Scientist: A single tryptophan lies in this site, on a strand beside a largely helical surface. The target is a KfrA N-terminal DNA-binding domain-containing protein, and the binder is a nanobody, with each chain numbered sequentially.

Target: MQRVDRLRGLVSVQQEIRVREGLPVRFSARHVAAGLGAELSKGRSAKAPGAALEMIRSWHEHGRIQRDGTLDGIPAWRKAG

Starting nanobody: QVQLVESGGGLVQPRGSLRLSCAASGFPFELIAMSWYRQAPGKEREMVSTISDDGSSTNYSDSVKGRFTISRDNAKNTVYLHMNSLKPEDTAVYYCNAGKFPNFPWGQGTQVTVSS

Here is the predicted structure of the unmutated complex.
């Protein structure tokens, strides 16, 4: 299984792909949480901040993103390749 | 799930010291800046101090600068607030949060009471 178990049942693989594809070239966890807010039902939006950070950790561990300084005082990232 | 548990508050005399702790879980703590906030009765919650994800940058509100020190231990998923030279006006419930991140969940806070 390629997904991180801590996201199981919250976000589908297709939702995760849409969130990642919708990000600007340089982004932070705030951008990811906003994308997740658009994908999650109204009653589940409170889980968006934690899920965003878990996605970033997973993407970084799998070489999909790399650190690119900070944006607005929090870590910034860019898509690799 | 995201959880923040503040501790270390209590009753202290003026000019006393306290060390607050915030235990974080349910998210990769090392990837986000953390802040301490406080809320006195009848007042809005206000930011006290912020520390960057790796601890290399810190900021303080003018009201606590020189008296409070923020720190973090990413191996223990914990952020601290060391408070010196406490004054009655520091009396408040203290919270930690990733407040630069909208809608981040809040903990219950820890009460600090400085006797008059």
């Amino acid at each position: 299984m390629q997904r991180v178990d801590r996201l199981r049942g919250l976000v589908s693989v297709q939702q995760e792909i849409r969130v990642r594809e919708g990000l600007p070239v340089r982004f932070s966890a705030r951008h990811v949480a906003a994308g997740l807010g658009a994908e999650l039902s109204k009653g589940r939006s409170a889980k968006a901040p934690g899920a965003a950070l878990e996605m970033i950790r997973s993407w970084h561990e799998h070489g999909r993103i790399q650190r690119d300084g900070t944006l607005d005082g929090i870590p910034a990232w860019r898509k690799a390749g | 799930q995201v959880q923040l548990v503040e501790s270390g508050g209590g009753l202290v005399q003026p000019r006393g010291s306290l060390r607050l702790s915030c235990a974080a879980s349910g998210f990769p703590f090392e990837l986000i800046a953390m802040s301490w906030y406080r809320q006195a009765p009848g007042k809005e919650r206000e930011m006290v101090s912020t520390i960057s994800d790796d601890g290399s940058s810190t900021n303080y509100s003018d009201s606590v600068k020189g008296r409070f020190t923020i720190s973090r231990d990413n191996a223990k998923n914990t952020v601290y607030l060391h408070m010196n030279s406490l004054k009655p006006e520091d009396t408040a419930v203290y919270y930690c949060n990733a407040g630069k991140f909208p809608n981040f969940p809040w903990g219950q806070g820890t009460q600090v009471t400085v006797s008059s």

Colleague: Every structure and outcome here is computed rather than measured, so whether any design really binds is unknown.

Scientist: In the binder's CDR3, K100 rests against target I74. Does K100→E make for a better predicted binder?

Colleague: No, it's about the same. Glutamate keeps the I74 contact and makes a backbone hydrogen bond to target R30, while binder P102 loses R30. The charge seems to matter little, and the starting design remains the running best.

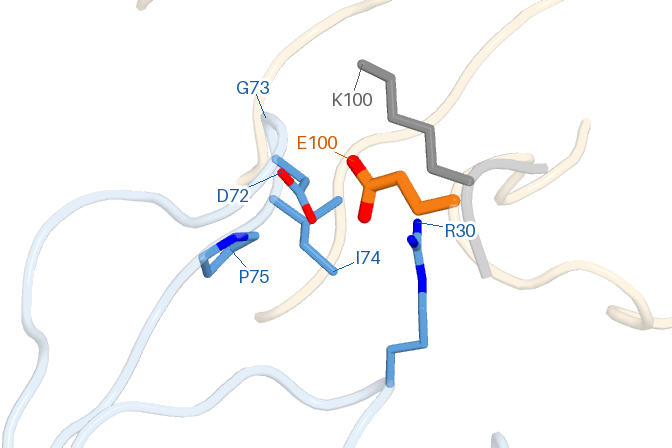
K100→E near target R30 and I74, with the old side chain gray, the new one orange and target residues blue. Dashes in these pictures mark polar contacts in a single prediction; the text goes by what most predictions agree on, which may be fewer bonds.

Scientist: Binder F101 lies against target A29, A33, P49 and L53. How would you characterise the impact of F101→A on the bound state?

Colleague: It is predicted to be greatly destabilised. No reliable pose emerges, probably because a methyl group cannot cover the nonpolar patch that the ring occupies.

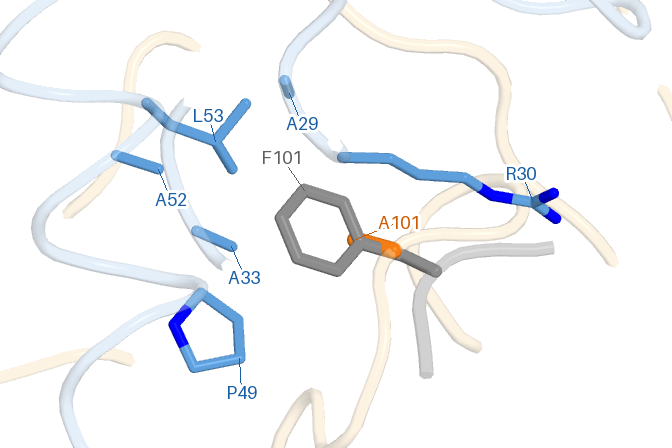
F101→A with target A29, A33, P49 and L53.

Scientist: Binder E30, in CDR1, grazes target R57, and P102 sits against target R30. Would one expect a variant with E30→A and P102→W to bind less well than the running best?

Colleague: Yes, far weaker binding is predicted. The model cannot place this binder with confidence. Tryptophan may crowd the interface or loosen a loop that proline restrains, but neither substitution can be blamed individually.

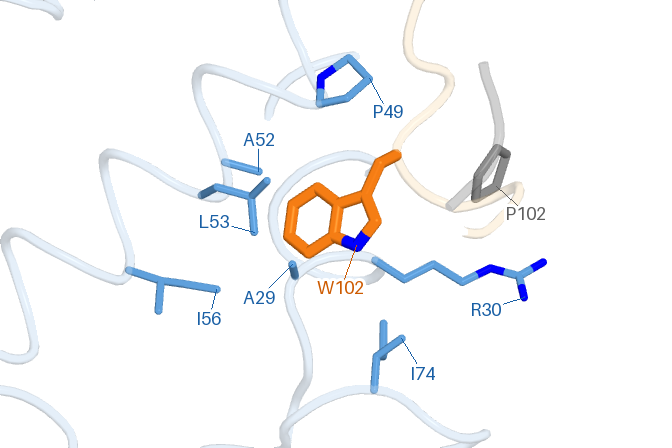
P102→W near target R30, P49 and L53, with the variant laid onto the earlier design's pose.

Scientist: In CDR1, L31 touches target R57 and W77. I'd welcome your opinion on whether L31→Y pushes predicted affinity up or down.

Colleague: Sharply up, in the prediction, and this becomes the running best. Tyrosine keeps both contacts, reaches target I56 and H60, and hydrogen-bonds to H60. Binder I32 also picks up target I74. The longer, flat side chain appears to fill this spot better while offering the histidine a polar partner.

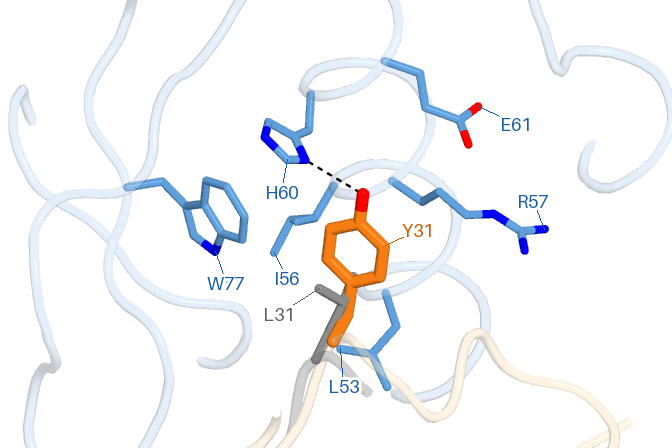
L31→Y among target I56, R57, H60 and W77.

Scientist: Y31 now has those four neighbours and the bond to H60. Is Y31→F predicted to weaken binding?

Colleague: Yes, the predicted loss is large. Phenylalanine touches the same residues but cannot make that hydrogen bond. Since only the hydroxyl is missing, the bond probably supplies much of tyrosine's advantage.

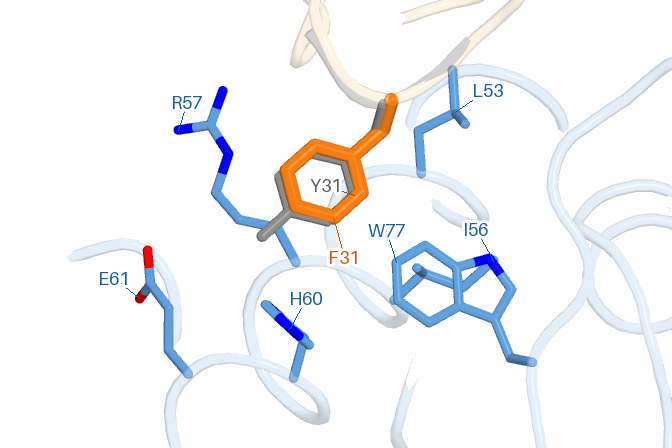
Y31→F beside target I56, R57, H60 and W77.

Scientist: Binder P28, also in CDR1, nestles against target L53, E54 and R57. Does P28→Y improve the predicted binder?

Colleague: No, it makes a much worse one. Tyrosine retains E54 and R57 but loses L53, and binder I32 loses I74. Proline's compact ring and restrained backbone may be what seat this loop against the helix.

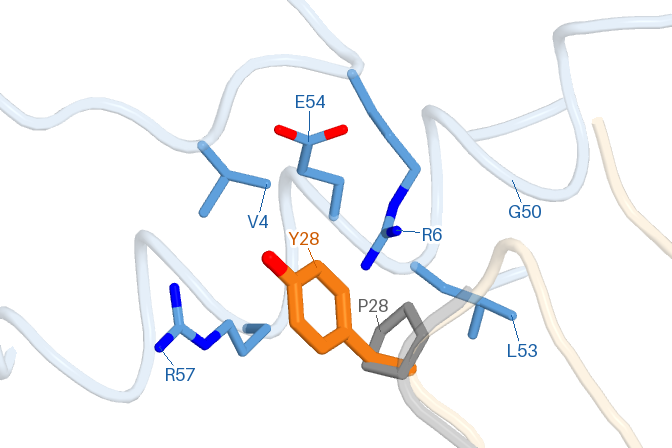
P28→Y with target L53, E54 and R57.

Scientist: In the running best, F101 touches target R30 as well as A29, A33, P49 and L53. What does F101→N do to the bound state?

Colleague: The model has it destabilised. Asparagine only brushes P49, and binder P102 loses R30, though binder A33 gains target I74. As with alanine, a smaller side chain seems unable to replace the ring's broad hydrophobic contact.

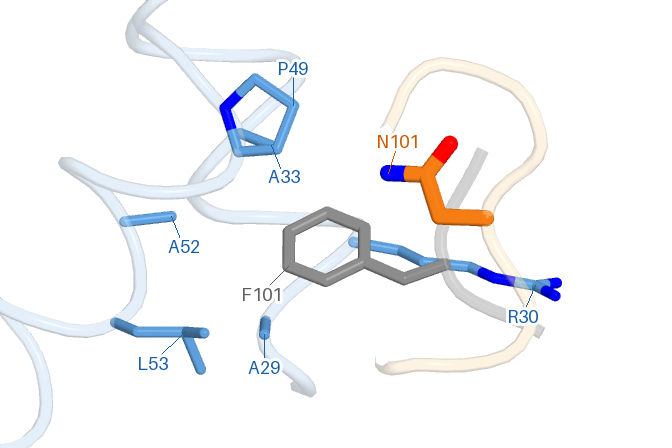
F101→N near target A29, R30, A33, P49 and L53.

Scientist: F27, in the binder's CDR1, leans on target L53. Would one expect the F27→N variant to bind less well?

Colleague: No, comparable binding is expected. Asparagine still touches L53, so an aromatic ring looks dispensable here. Other contacts shuffle: binder F101 trades L53 for I74, P102 trades R30 for L53, and I32 loses I74. We keep phenylalanine.

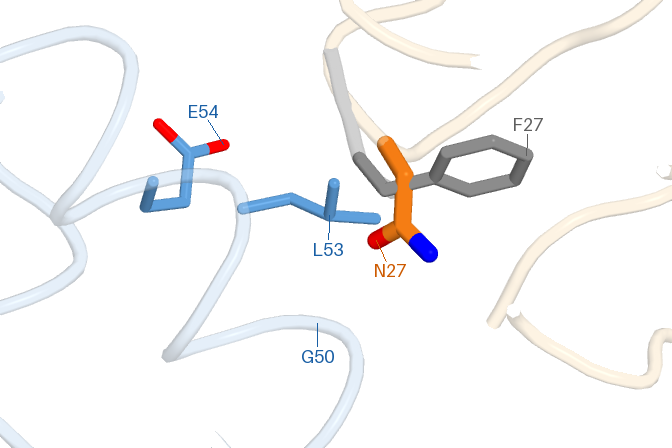
F27→N beside target G50, L53 and E54.

Scientist: The binder's own A33, in CDR1, just skims target G73 and P75. Does A33→G move the computed affinity up or down?

Colleague: Up, as modelled, giving a new running best. Glycine makes no lasting contact with the target, so the contacts don't explain the gain. Removing the methyl might ease the approach to the target's loop or let the binder's backbone adjust.

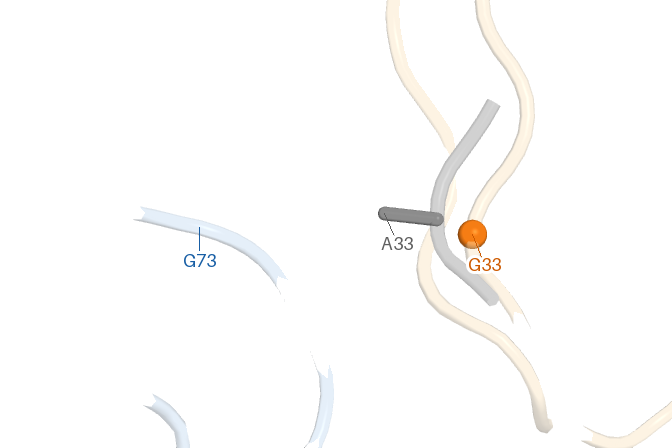
Binder A33→G near target G73.

Scientist: P28 sits against target L53, E54 and R57, while G99 in CDR3 has no stable contact. Are P28→S and G99→N together expected to weaken binding?

Colleague: No, predicted binding looks essentially unaffected, and neither is kept. S28 hydrogen-bonds to E54, including through the backbone, and touches R57 but not L53. N99 grazes target G73 and I74, while binder F101 gains R30 and K100 loses G73. Both substitutions could be harmless, or their effects could cancel.

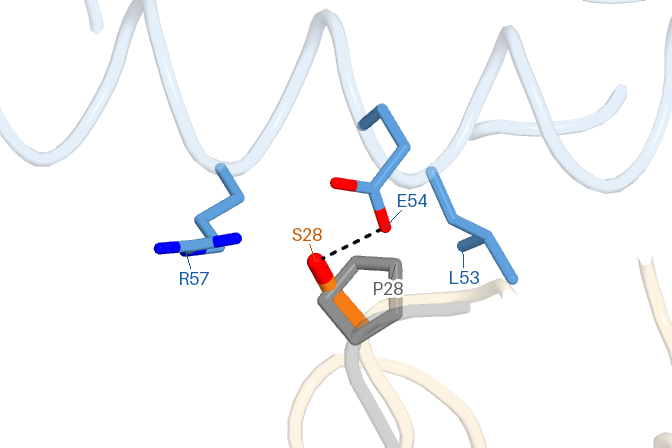
P28→S, from the paired variant, with target L53, E54 and R57.

Scientist: Starting from the same proline contacts, does P28→S alone make a better predicted binder?

Colleague: No, the prediction is far worse. Serine touches L53 and R57 and hydrogen-bonds to E54 and R57, so lost contacts aren't the explanation. Proline's rigidity may be worth more than those bonds. The comparison also suggests that G99→N offsets the damage in the pair.

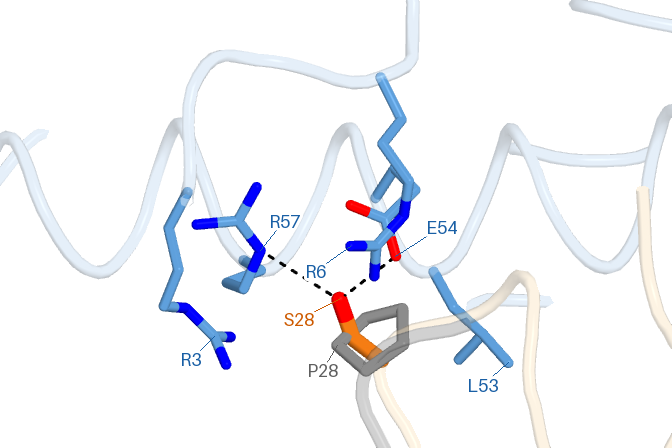
P28→S alone, with target L53, E54 and R57.

Scientist: In CDR1, G26 lightly touches target R6 and E54, and E30 now makes no persistent contact. How do G26→L and E30→Y together affect the bound state?

Colleague: It is predicted to be destabilised. Leucine only grazes R6 and tyrosine finds no steady partner, so the added bulk buys no packing. Losing glycine's flexibility or glutamate's charge could matter, but this variant cannot separate them.

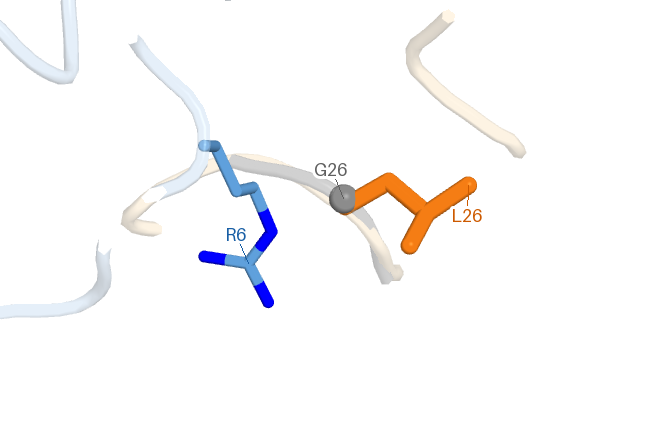
G26→L near target R6.

Scientist: N103, in CDR3, has only a glancing contact with target P49. Is weaker binding predicted for N103→G?

Colleague: No, similar binding is expected. Glycine keeps that faint contact, and binder F101 gains target R30. The asparagine side chain apparently contributes little, and the running best stands.

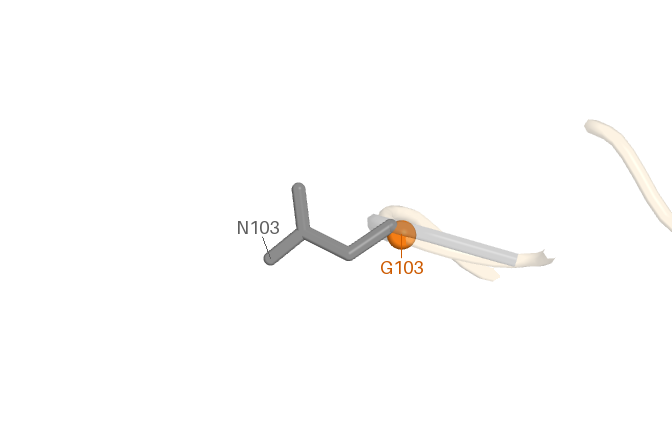
N103→G, with no target residue close enough to be drawn.

Scientist: Back to P28, against target L53, E54 and R57. Which way does P28→R push the modelled affinity?

Colleague: Steeply down, by prediction. No dependable pose is found. Arginine might pair with E54, but it also puts positive charge near R57. Like tyrosine and serine, it gives up proline's backbone constraint, which may be the shared problem.

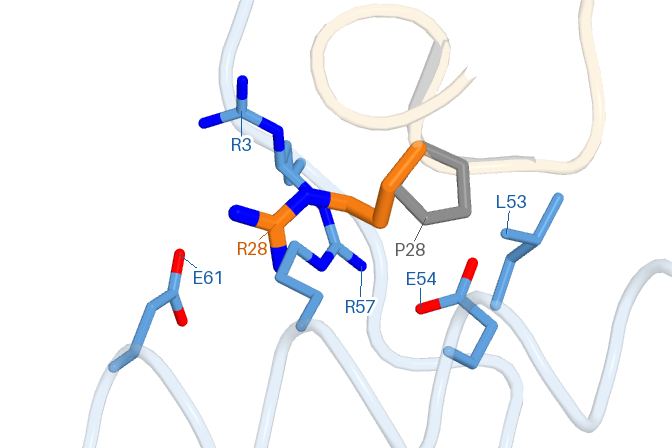
P28→R near target L53, E54 and R57, with the variant laid onto the earlier design's pose.

Scientist: F104, in CDR3, rests on target P49. Does F104→I weaken predicted binding?

Colleague: Yes, in the model it does. Isoleucine has no consistent target contact. Binder F27 loses L53 and P102 loses R30, although F101 gains R30. Aromatic faces often stack well on proline, and a shorter, branched side chain probably cannot reproduce that fit.

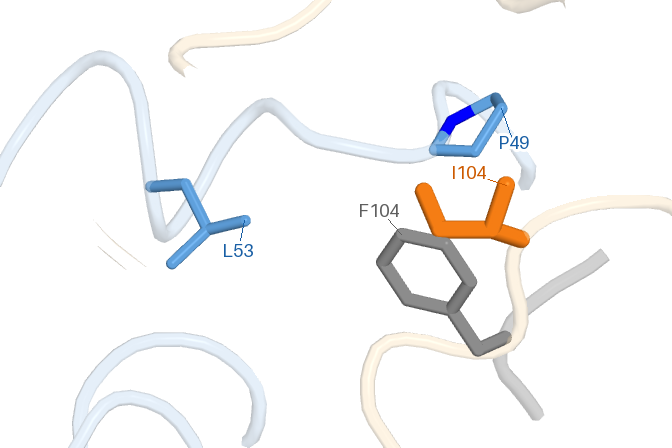
F104→I with target P49 and L53.

Scientist: Y31 lies against target I56, R57, H60 and W77 and hydrogen-bonds to H60. Is the binder better with Y31→E?

Colleague: No, it is predicted to be much worse. The complex has no trustworthy pose. Although glutamate could in principle pair with R57 or H60, it lacks the ring's surface, and its charge is probably costly beside I56 and W77.

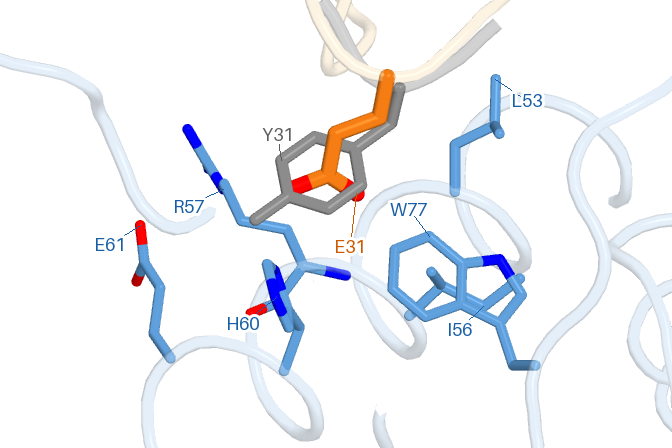
Y31→E among target I56, R57, H60 and W77, with the variant laid onto the earlier design's pose.

Scientist: Take that same tyrosine along with binder D53 in CDR2, which forms a salt bridge with target R67 and touches P75. What is the impact of Y31→M with D53→N on the bound state?

Colleague: The computed destabilisation is large. Methionine keeps I56, R57 and W77 but loses H60 entirely. Asparagine keeps P75 but loses the salt bridge, while binder K100 gains a backbone hydrogen bond to target R30. Losing H60 fits the phenylalanine result, though the salt bridge's share remains unknown.

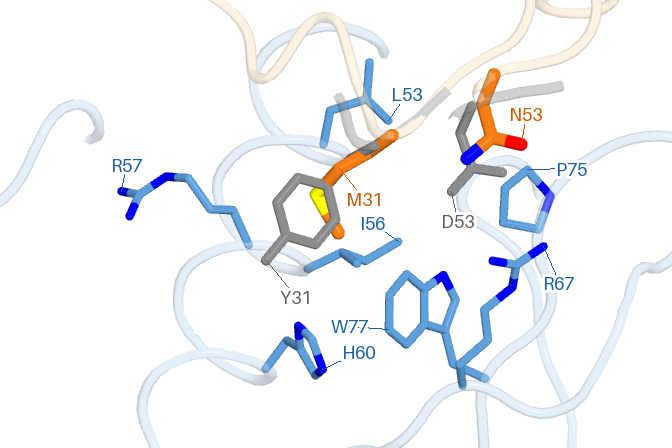
Y31→M and D53→N with target I56, R57, H60, R67, P75 and W77.

Scientist: G99 has no stable target contact, and N103 just brushes P49. Would one expect G99→N with N103→G to bind less well than the running best?

Colleague: No, better binding is expected, and both are kept. N99 skims target G73 and I74, and G103 still brushes P49. Binder K100 gains the backbone hydrogen bond to target R30, and F101 adds R30 and I74, while I32 loses I74. The pair may reshape CDR3 so that neighbouring residues fit better. N103→G alone changes little, which points toward G99→N, but that substitution is never tested alone and could need its partner.

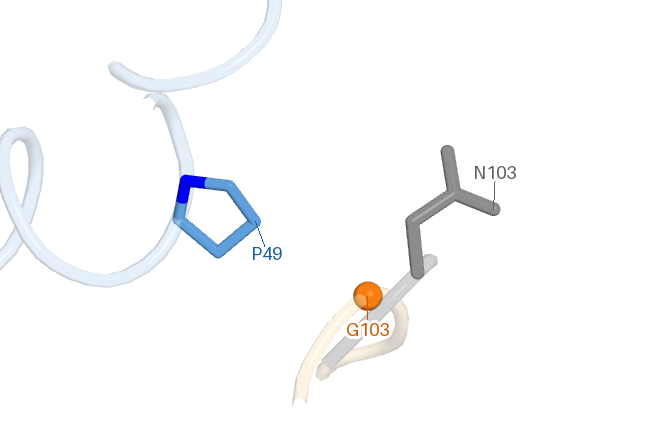
N103→G, from the variant also carrying G99→N, near target P49.

Scientist: Which design is best overall?

Colleague: That one, with L31→Y, A33→G, G99→N and N103→G. It is predicted to bind far better than the starting design, with a confidently modelled interface.

Final nanobody: QVQLVESGGGLVQPRGSLRLSCAASGFPFEYIGMSWYRQAPGKEREMVSTISDDGSSTNYSDSVKGRFTISRDNAKNTVYLHMNSLKPEDTAVYYCNANKFPGFPWGQGTQVTVSS

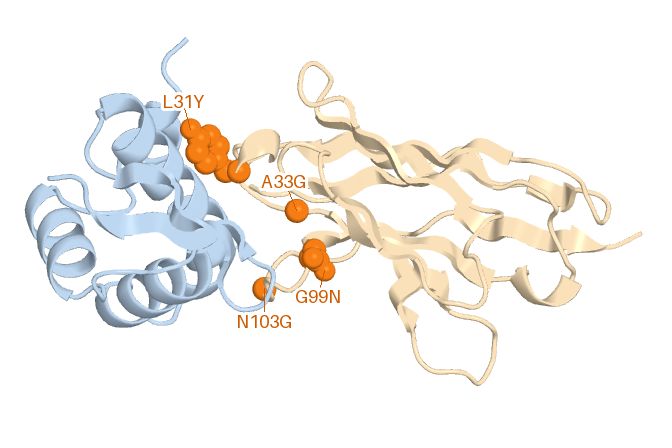
The whole final complex, with the target pale blue, the binder pale orange and side chains that differ from the start as orange spheres.

Scientist: So what does this target want from a binder?

Colleague: The predictions favor tyrosine at binder position 31, with its ring against target I56, R57 and W77 and its hydroxyl bonded to H60. They favor proline at 28 against target L53, E54 and R57, phenylalanine at 101 across the patch around target A29, A33, P49 and L53, and phenylalanine at 104 on P49. Glycine is preferred to alanine at binder position 33, and N99 with G103 suits CDR3. Binder D53 and P102 are sensible to retain, though neither is changed in isolation. Positions 27 and 100 each tolerate the one replacement tried.

The predictions argue against removing the hydroxyl at 31, shrinking the side chains at 101 or 104, or trading the proline at 28 for bulk, charge or extra hydrogen bonds.